# Designing a minibinder against ComGF

The target was competence protein ComGF from Enterococcaceae.

Target sequence: MALSLTMGLLLFVTPFIKQVNGIWQVQKDASYLEIQIGKQQLEYEIKELTLVEVQPSQLIYKKIGADKEDKIIFDLYKDTLRKQPGFHPIIVGLKTANFIEHDRMIEMNLETEKGERYVYFLQK

Starting binder: SEEARMALIRFNAAAKAHIMLSERYKKAGGEDREELREEMAEVKEVMEENGTPEMVKAFFDWLAAA

Folding the sequences together gives this model.
Amino acid sequence: MALSLTMGLLLFVTPFIKQVNGIWQVQKDASYLEIQIGKQQLEYEIKELTLVEVQPSQLIYKKIGADKEDKIIFDLYKDTLRKQPGFHPIIVGLKTANFIEHDRMIEMNLETEKGERYVYFLQK
Amino acid sequence: SEEARMALIRFNAAAKAHIMLSERYKKAGGEDREELREEMAEVKEVMEENGTPEMVKAFFDWLAAA
């Protein structure tokens, strides 16, 4: 399934390159669809993690049963919401990302480079 | 499957991040270039973890031709 889709994207290398360059200029910002998909990725990444702390600029998790030094952190680095350790991109094209902890959920506030604002809620 | 779908999503996010890092690398100098090179290497590892060797090769062939 994934291989067939990828090959379809790449069979037309020359027109694909011209199309991607134009699309790249348009898609430099984070689109609504990319943000929705990014939220799904984030939810998948945290589903087996335990929340440690919510800071305005970072979500801090750990694996269930892990020591405190094995933290997994989600934050905005340059224009990319990412997972650490390492550099695991989730949403590219953001200007700001901030988090507010509530009793049962986490509020995630995103602003794109174009200034579009989105508010999402994550389960703890 | 859900795992295959997530792998594709992770690959595409990493590919876009790599494109943006590559653009910054072209404009950067000195210590900024070294940091960006390290970041691109880390992002490439994410692509390798979530895509086939054919997908990764095609992306970098495209990037080099652009």

Every structure and outcome here was computed, so the rankings reflect predictions rather than measured affinities.

## 1. p.Ala13Asn

We begin in the binder's first helix, where Ala13 rested against target Pro89 and Ile90. With asparagine there, the variant ranked worse than the start and was dropped. It could not be placed reliably on the target, perhaps because a larger, polar side chain suited this nonpolar spot poorly.

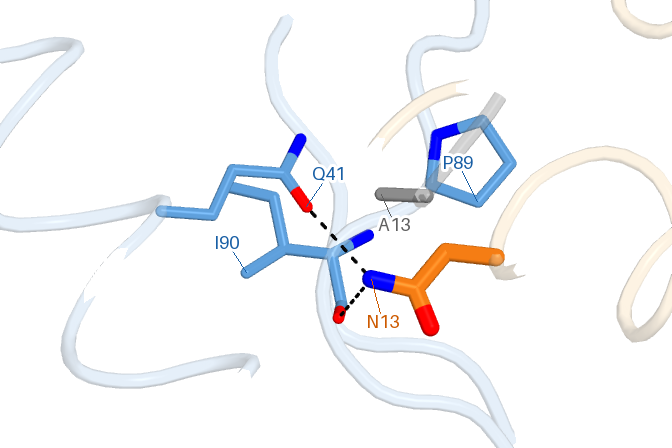
Here is p.Ala13Asn, with the old side chain gray, the new one orange, and target Gln41, Pro89 and Ile90 blue. Only one of the repeated predictions is pictured each time, with dashes for its possible hydrogen bonds; the text follows the consensus of the predictions, so the two can differ.

## 2. p.Arg24Glu + p.Glu42Asp + p.Ala66Gln

Binder Arg24 formed a salt bridge with target Asp79 but lay against the positive Lys78. Binder Glu42 touched target Phe87, and the terminal Ala66 had no steady partner. This variant came out ahead in the prediction and became the running best.

Glu24 now paired with target Lys78, while Asp42 grazed target Gly86 and Phe87, and Gln66 brushed target Gln25. Relieving charge repulsion may have helped in this setting, but we cannot separate the three mutations.

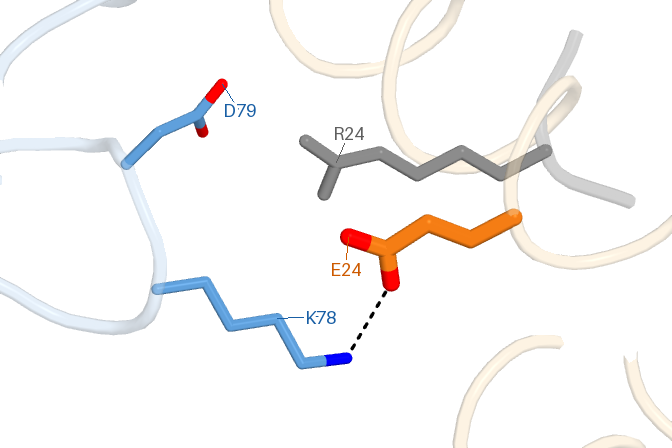
We see p.Arg24Glu beside target Lys78 and Asp79.

## 3. p.Ala14Val + p.Ala17Ile + p.Glu24Gln

Both binder alanines sat against target Pro89, and Glu24 held its salt bridge to target Lys78. The combination ranked far below the running best, and no dependable binding arrangement emerged. Branched side chains may have crowded the proline, although the lost charge could also have mattered.

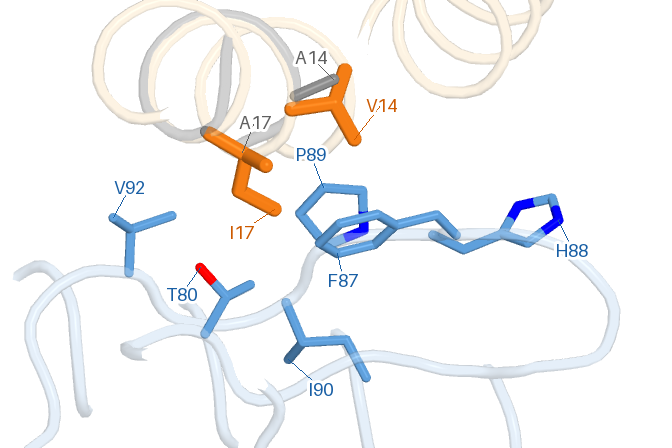
Overlaid on the earlier pose, p.Ala17Ile + p.Ala14Val appear with target Phe87, Pro89 and Val92.

## 4. p.Phe59Trp

Now to the binder's third helix, where Phe59 leaned on target Trp24. Tryptophan ranked lower. The bigger ring only skimmed target Val20, binder Trp62 lost target Trp24, and binder Glu24 lost its salt bridge. The extra bulk probably disturbed the aromatic cluster.

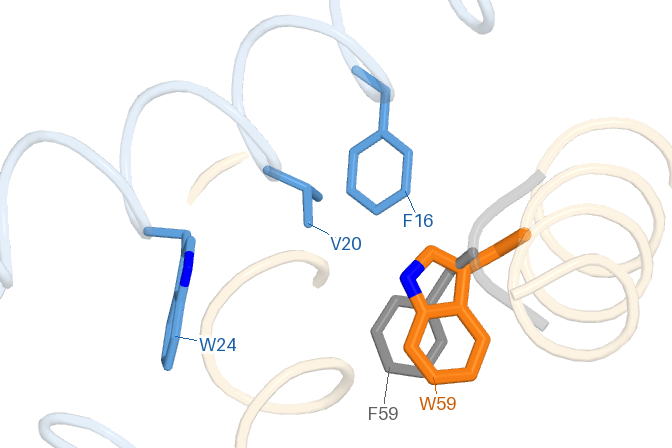
This is p.Phe59Trp with target Phe16, Val20 and Trp24.

## 5. p.Ala17Tyr

Back in the first helix, binder Ala17, which touched target Pro89, was changed alone. Tyrosine was predicted to be severely damaging. We have no trustworthy pose to inspect, but the ring plausibly needed more room than this close approach allowed.

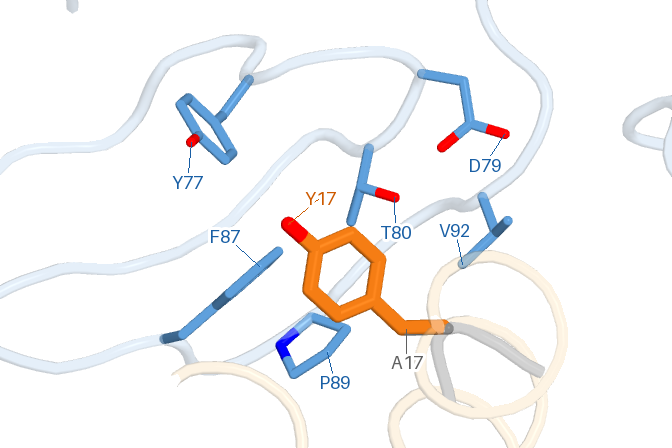
On the earlier pose, p.Ala17Tyr is drawn among target Tyr77, Phe87, Pro89 and Val92.

## 6. p.Glu39Asp

In the binder's second helix, Glu39 hydrogen-bonded to target Tyr77, lay against that ring and Phe87, and formed a salt bridge with target Lys78. Aspartate ranked far better and was carried forward.

The shorter acid kept all those contacts, but its surroundings changed. Binder Met20 moved from target Lys28 to Lys78 and Val92, and binder Glu35 gained a salt bridge to Lys78 as binder Glu24 lost its own. Removing one methylene may have let both helices settle more snugly.

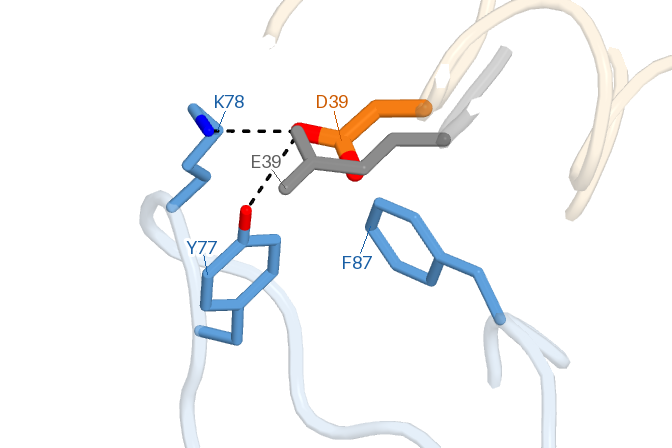
Target Tyr77, Lys78 and Phe87 are shown around p.Glu39Asp.

## 7. p.Glu2Asp + p.Ala13Tyr + p.Met20His

Along the binder's first helix, Glu2 touched target Tyr44, Ala13 met target Pro89 and Ile90, and Met20 met target Lys78 and Val92. The variant came out far behind in the prediction.

Asp2 had no lasting partner, Tyr13 reached across target Glu34, Ile37 and Ile90, and His20 hydrogen-bonded to target Asp79. Meanwhile, binder Glu35 and Asp39 both lost their salt bridges to target Lys78. Those losses may have outweighed the new contacts, though no single mutation can be blamed.

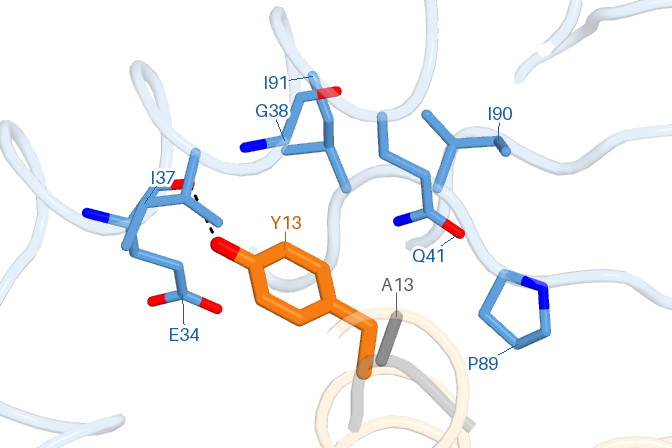
Here p.Ala13Tyr appears with target Glu34, Ile37, Gly38, Ile90 and Ile91.

## 8. p.Ala14Tyr

Binder Ala14 was another neighbor of target Pro89. Replacing it with tyrosine ranked far worse and left the binder's placement uncertain. As at position 17, a space that suited a methyl group probably could not hold a ring.

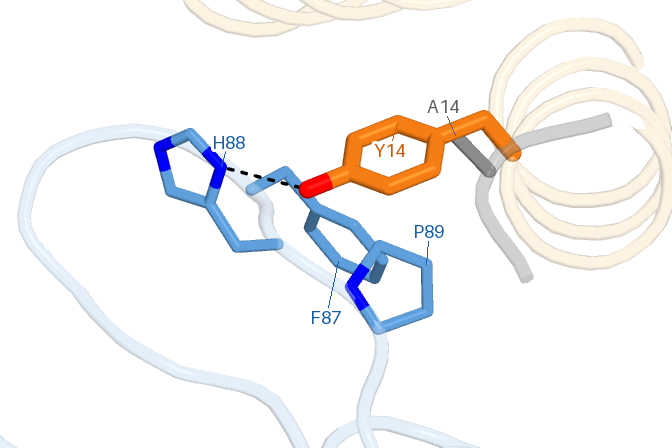
We see p.Ala14Tyr near target Phe87, His88 and Pro89.

## 9. p.Ala13Glu + p.Glu35Gln + p.Asp42Pro

Binder Ala13 contacted target Pro89 and Ile90, Glu35 engaged target Tyr77 and Lys78, and Asp42 rested on target Phe87. Together, the mutations were predicted to destabilize the complex.

The binder docked differently, with Glu13 on target Tyr120, Pro42 on target His102, and Gln35 just reaching target Asp103 and Arg104. A charge at a nonpolar site, a lost salt bridge or a proline within a helix could each have disfavored the original arrangement.

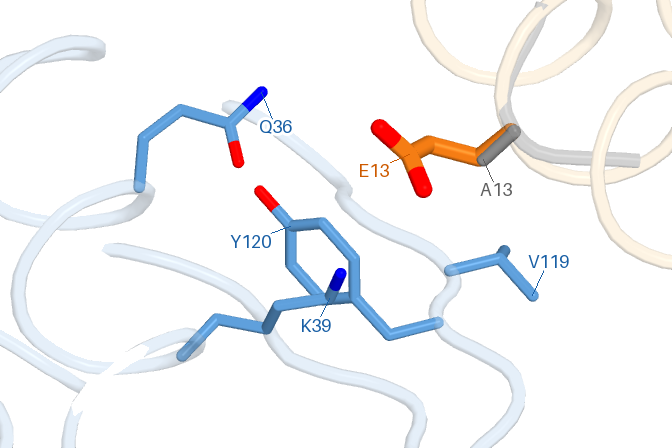
With the old binder laid onto the new pose, p.Ala13Glu appears by target Val119 and Tyr120.

## 10. p.Met6Phe

Early in the first helix, binder Met6 lay against target Gln41 and Tyr44. Phenylalanine ranked much lower. It met target Ile37 instead, the binder shifted, and the links from binder Arg5 and Arg10 to target Gln40 and Glu45 disappeared. Flexible methionine apparently fitted where a rigid ring could not.

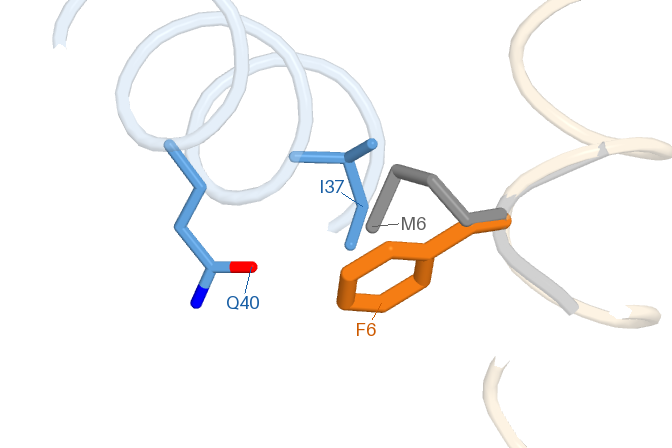
Target Ile37 and Gln40 accompany p.Met6Phe, with the old binder laid onto the new pose.

## 11. p.Ala17Val + p.Val43Gly

Binder Ala17 and Val43 approached target Pro89 from neighboring helices, with Val43 also touching target Phe87. This pair was predicted to be highly damaging and gave no credible pose. Valine may have crowded position 17, while glycine may have removed packing and loosened the second helix.

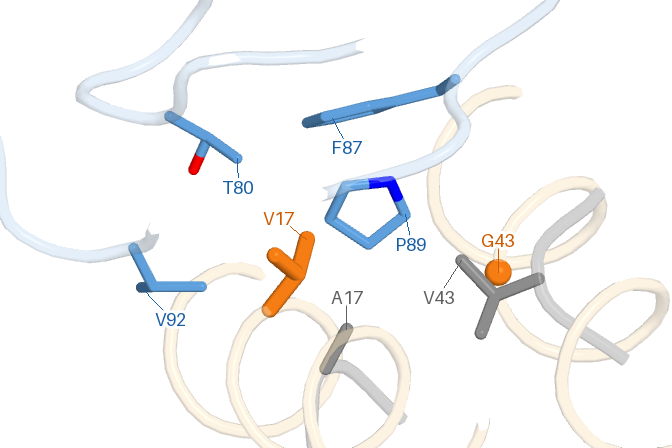
This is p.Ala17Val + p.Val43Gly with target Thr80, Phe87, Pro89 and Val92.

## 12. p.Val46Leu

Farther along the second helix, binder Val46 covered target His88 and Pro89. Leucine fell far behind in the prediction. It kept both partners, and hydrogen bonds appeared elsewhere, but binder Met6, Ala13 and Ala14 lost target Gln41, Ile90 and Pro89, respectively. The longer side chain may have propped the first helix away.

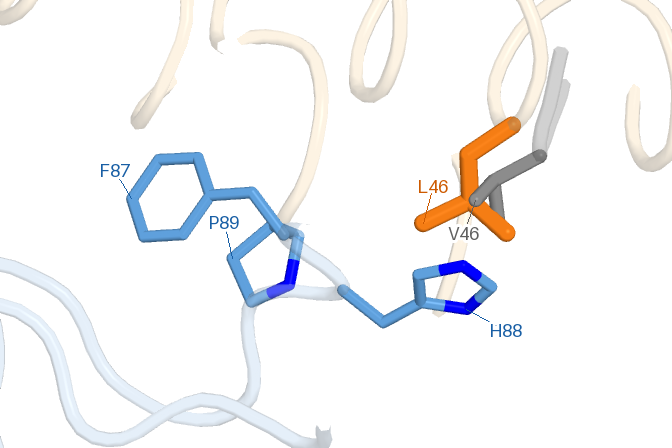
Here is p.Val46Leu beside target Phe87, His88 and Pro89.

## 13. p.Glu23Asn + p.Glu24Arg

In the running best, still variant 6, neither of these first-helix glutamates steadily contacted the target. The pair was predicted to be advantageous, and both mutations were kept.

Asn23 remained unpartnered, while the restored Arg24 lay along target Lys78 and paired with Asp79. Binder Phe11 also gained contact with target Phe16. Recall that variant 2 had removed this arginine. With binder Glu35 and Asp39 now both offsetting the lysine's charge, it may have been easier to accommodate, although Asn23 could share the credit.

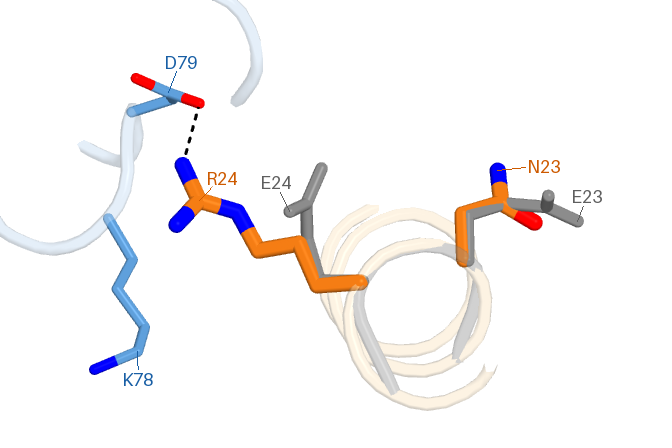
With the old binder laid onto the new pose, p.Glu23Asn + p.Glu24Arg appear near target Lys78 and Asp79.

## 14. p.Asp39Ser

Binder Asp39 engaged target Tyr77, Lys78 and Phe87. Serine ranked far below the new running best. It retained only Phe87, and binder Arg24 lost its salt bridge while facing the like charge of target Lys78. The acid probably served both as an anchor and as a counterweight to nearby positive charges.

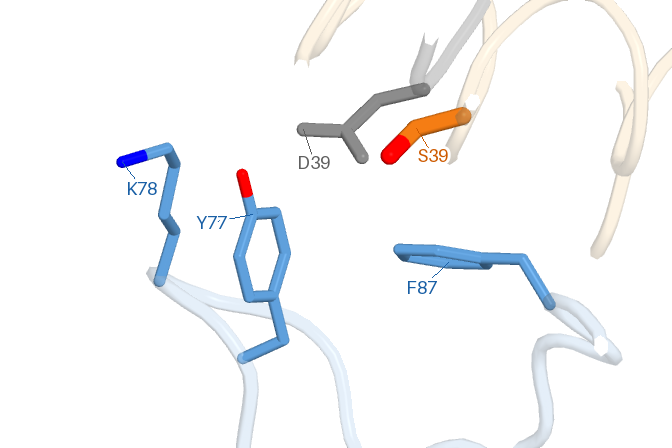
We see p.Asp39Ser with target Tyr77, Lys78 and Phe87.

## 15. p.Phe59Tyr

This mutation added a hydroxyl to binder Phe59, the ring against target Trp24. The variant ranked worse. Tyrosine kept that contact, while binder Val46 lost target Pro89. The contacts do not clearly explain the result.

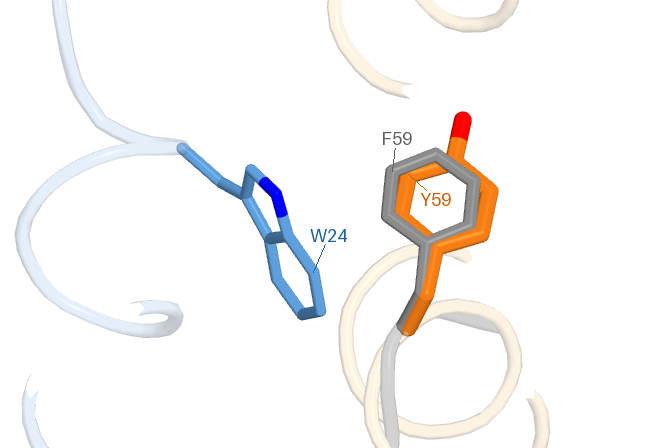
Target Trp24 is drawn beside p.Phe59Tyr.

## 16. p.Ala17Val + p.Arg24Gln

Binder Ala17 sat on target Pro89, and Arg24 engaged target Lys78 and Asp79. Changing both was predicted to destabilize the complex greatly.

Val17 touched target Phe87, Pro89 and Val92, but Gln24 found no steady partner. The binder shifted, losing packing at its Met6, Arg10 and Phe11. Crowding would fit every enlargement tried at position 17, though the missing salt bridge may have contributed.

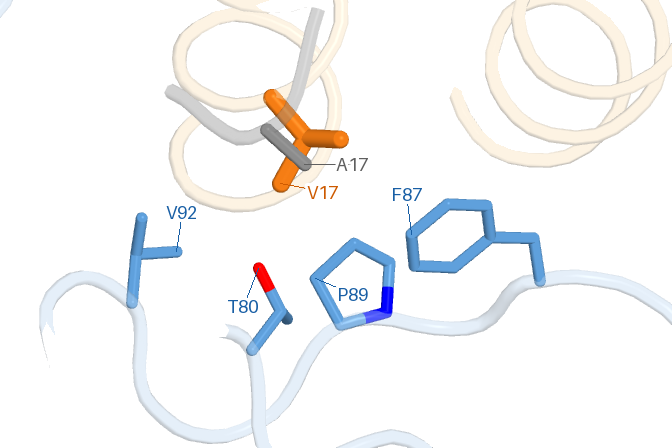
Here p.Ala17Val appears among target Thr80, Phe87, Pro89 and Val92.

## What the predictions favored

The overall best was variant 13, which ranked far above the start. It carried p.Glu23Asn + p.Glu39Asp + p.Glu42Asp + p.Ala66Gln, with position 24 back to arginine.

Final binder: SEEARMALIRFNAAAKAHIMLSNRYKKAGGEDREELREDMADVKEVMEENGTPEMVKAFFDWLAAQ

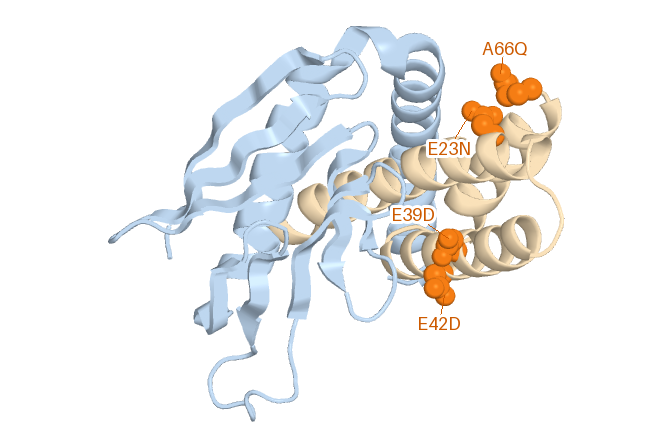
The whole complex shows the target in pale blue, the binder in pale orange, and side chains differing from the start as orange spheres.

So what did this target want? Around target Pro89, the predictions favored alanines at binder positions 13, 14 and 17, flanked by valines at 43 and 46. Toward target Gln41 and Tyr44, they preferred flexible Met6, with binder Arg5 and Arg10 supplying polar links nearby. Against target Trp24, binder Phe59 outranked both other aromatics tried.

At target Tyr77 and Lys78, the clearest preference was for a short acid at binder position 39, accompanied by Glu35. In that setting, the best design paired binder Arg24 with target Asp79.

The predictions argued against adding bulk around target Pro89, putting a rigid ring at binder position 6, or removing the charge at 39. Larger side chains often made contacts of their own at the expense of others across the interface.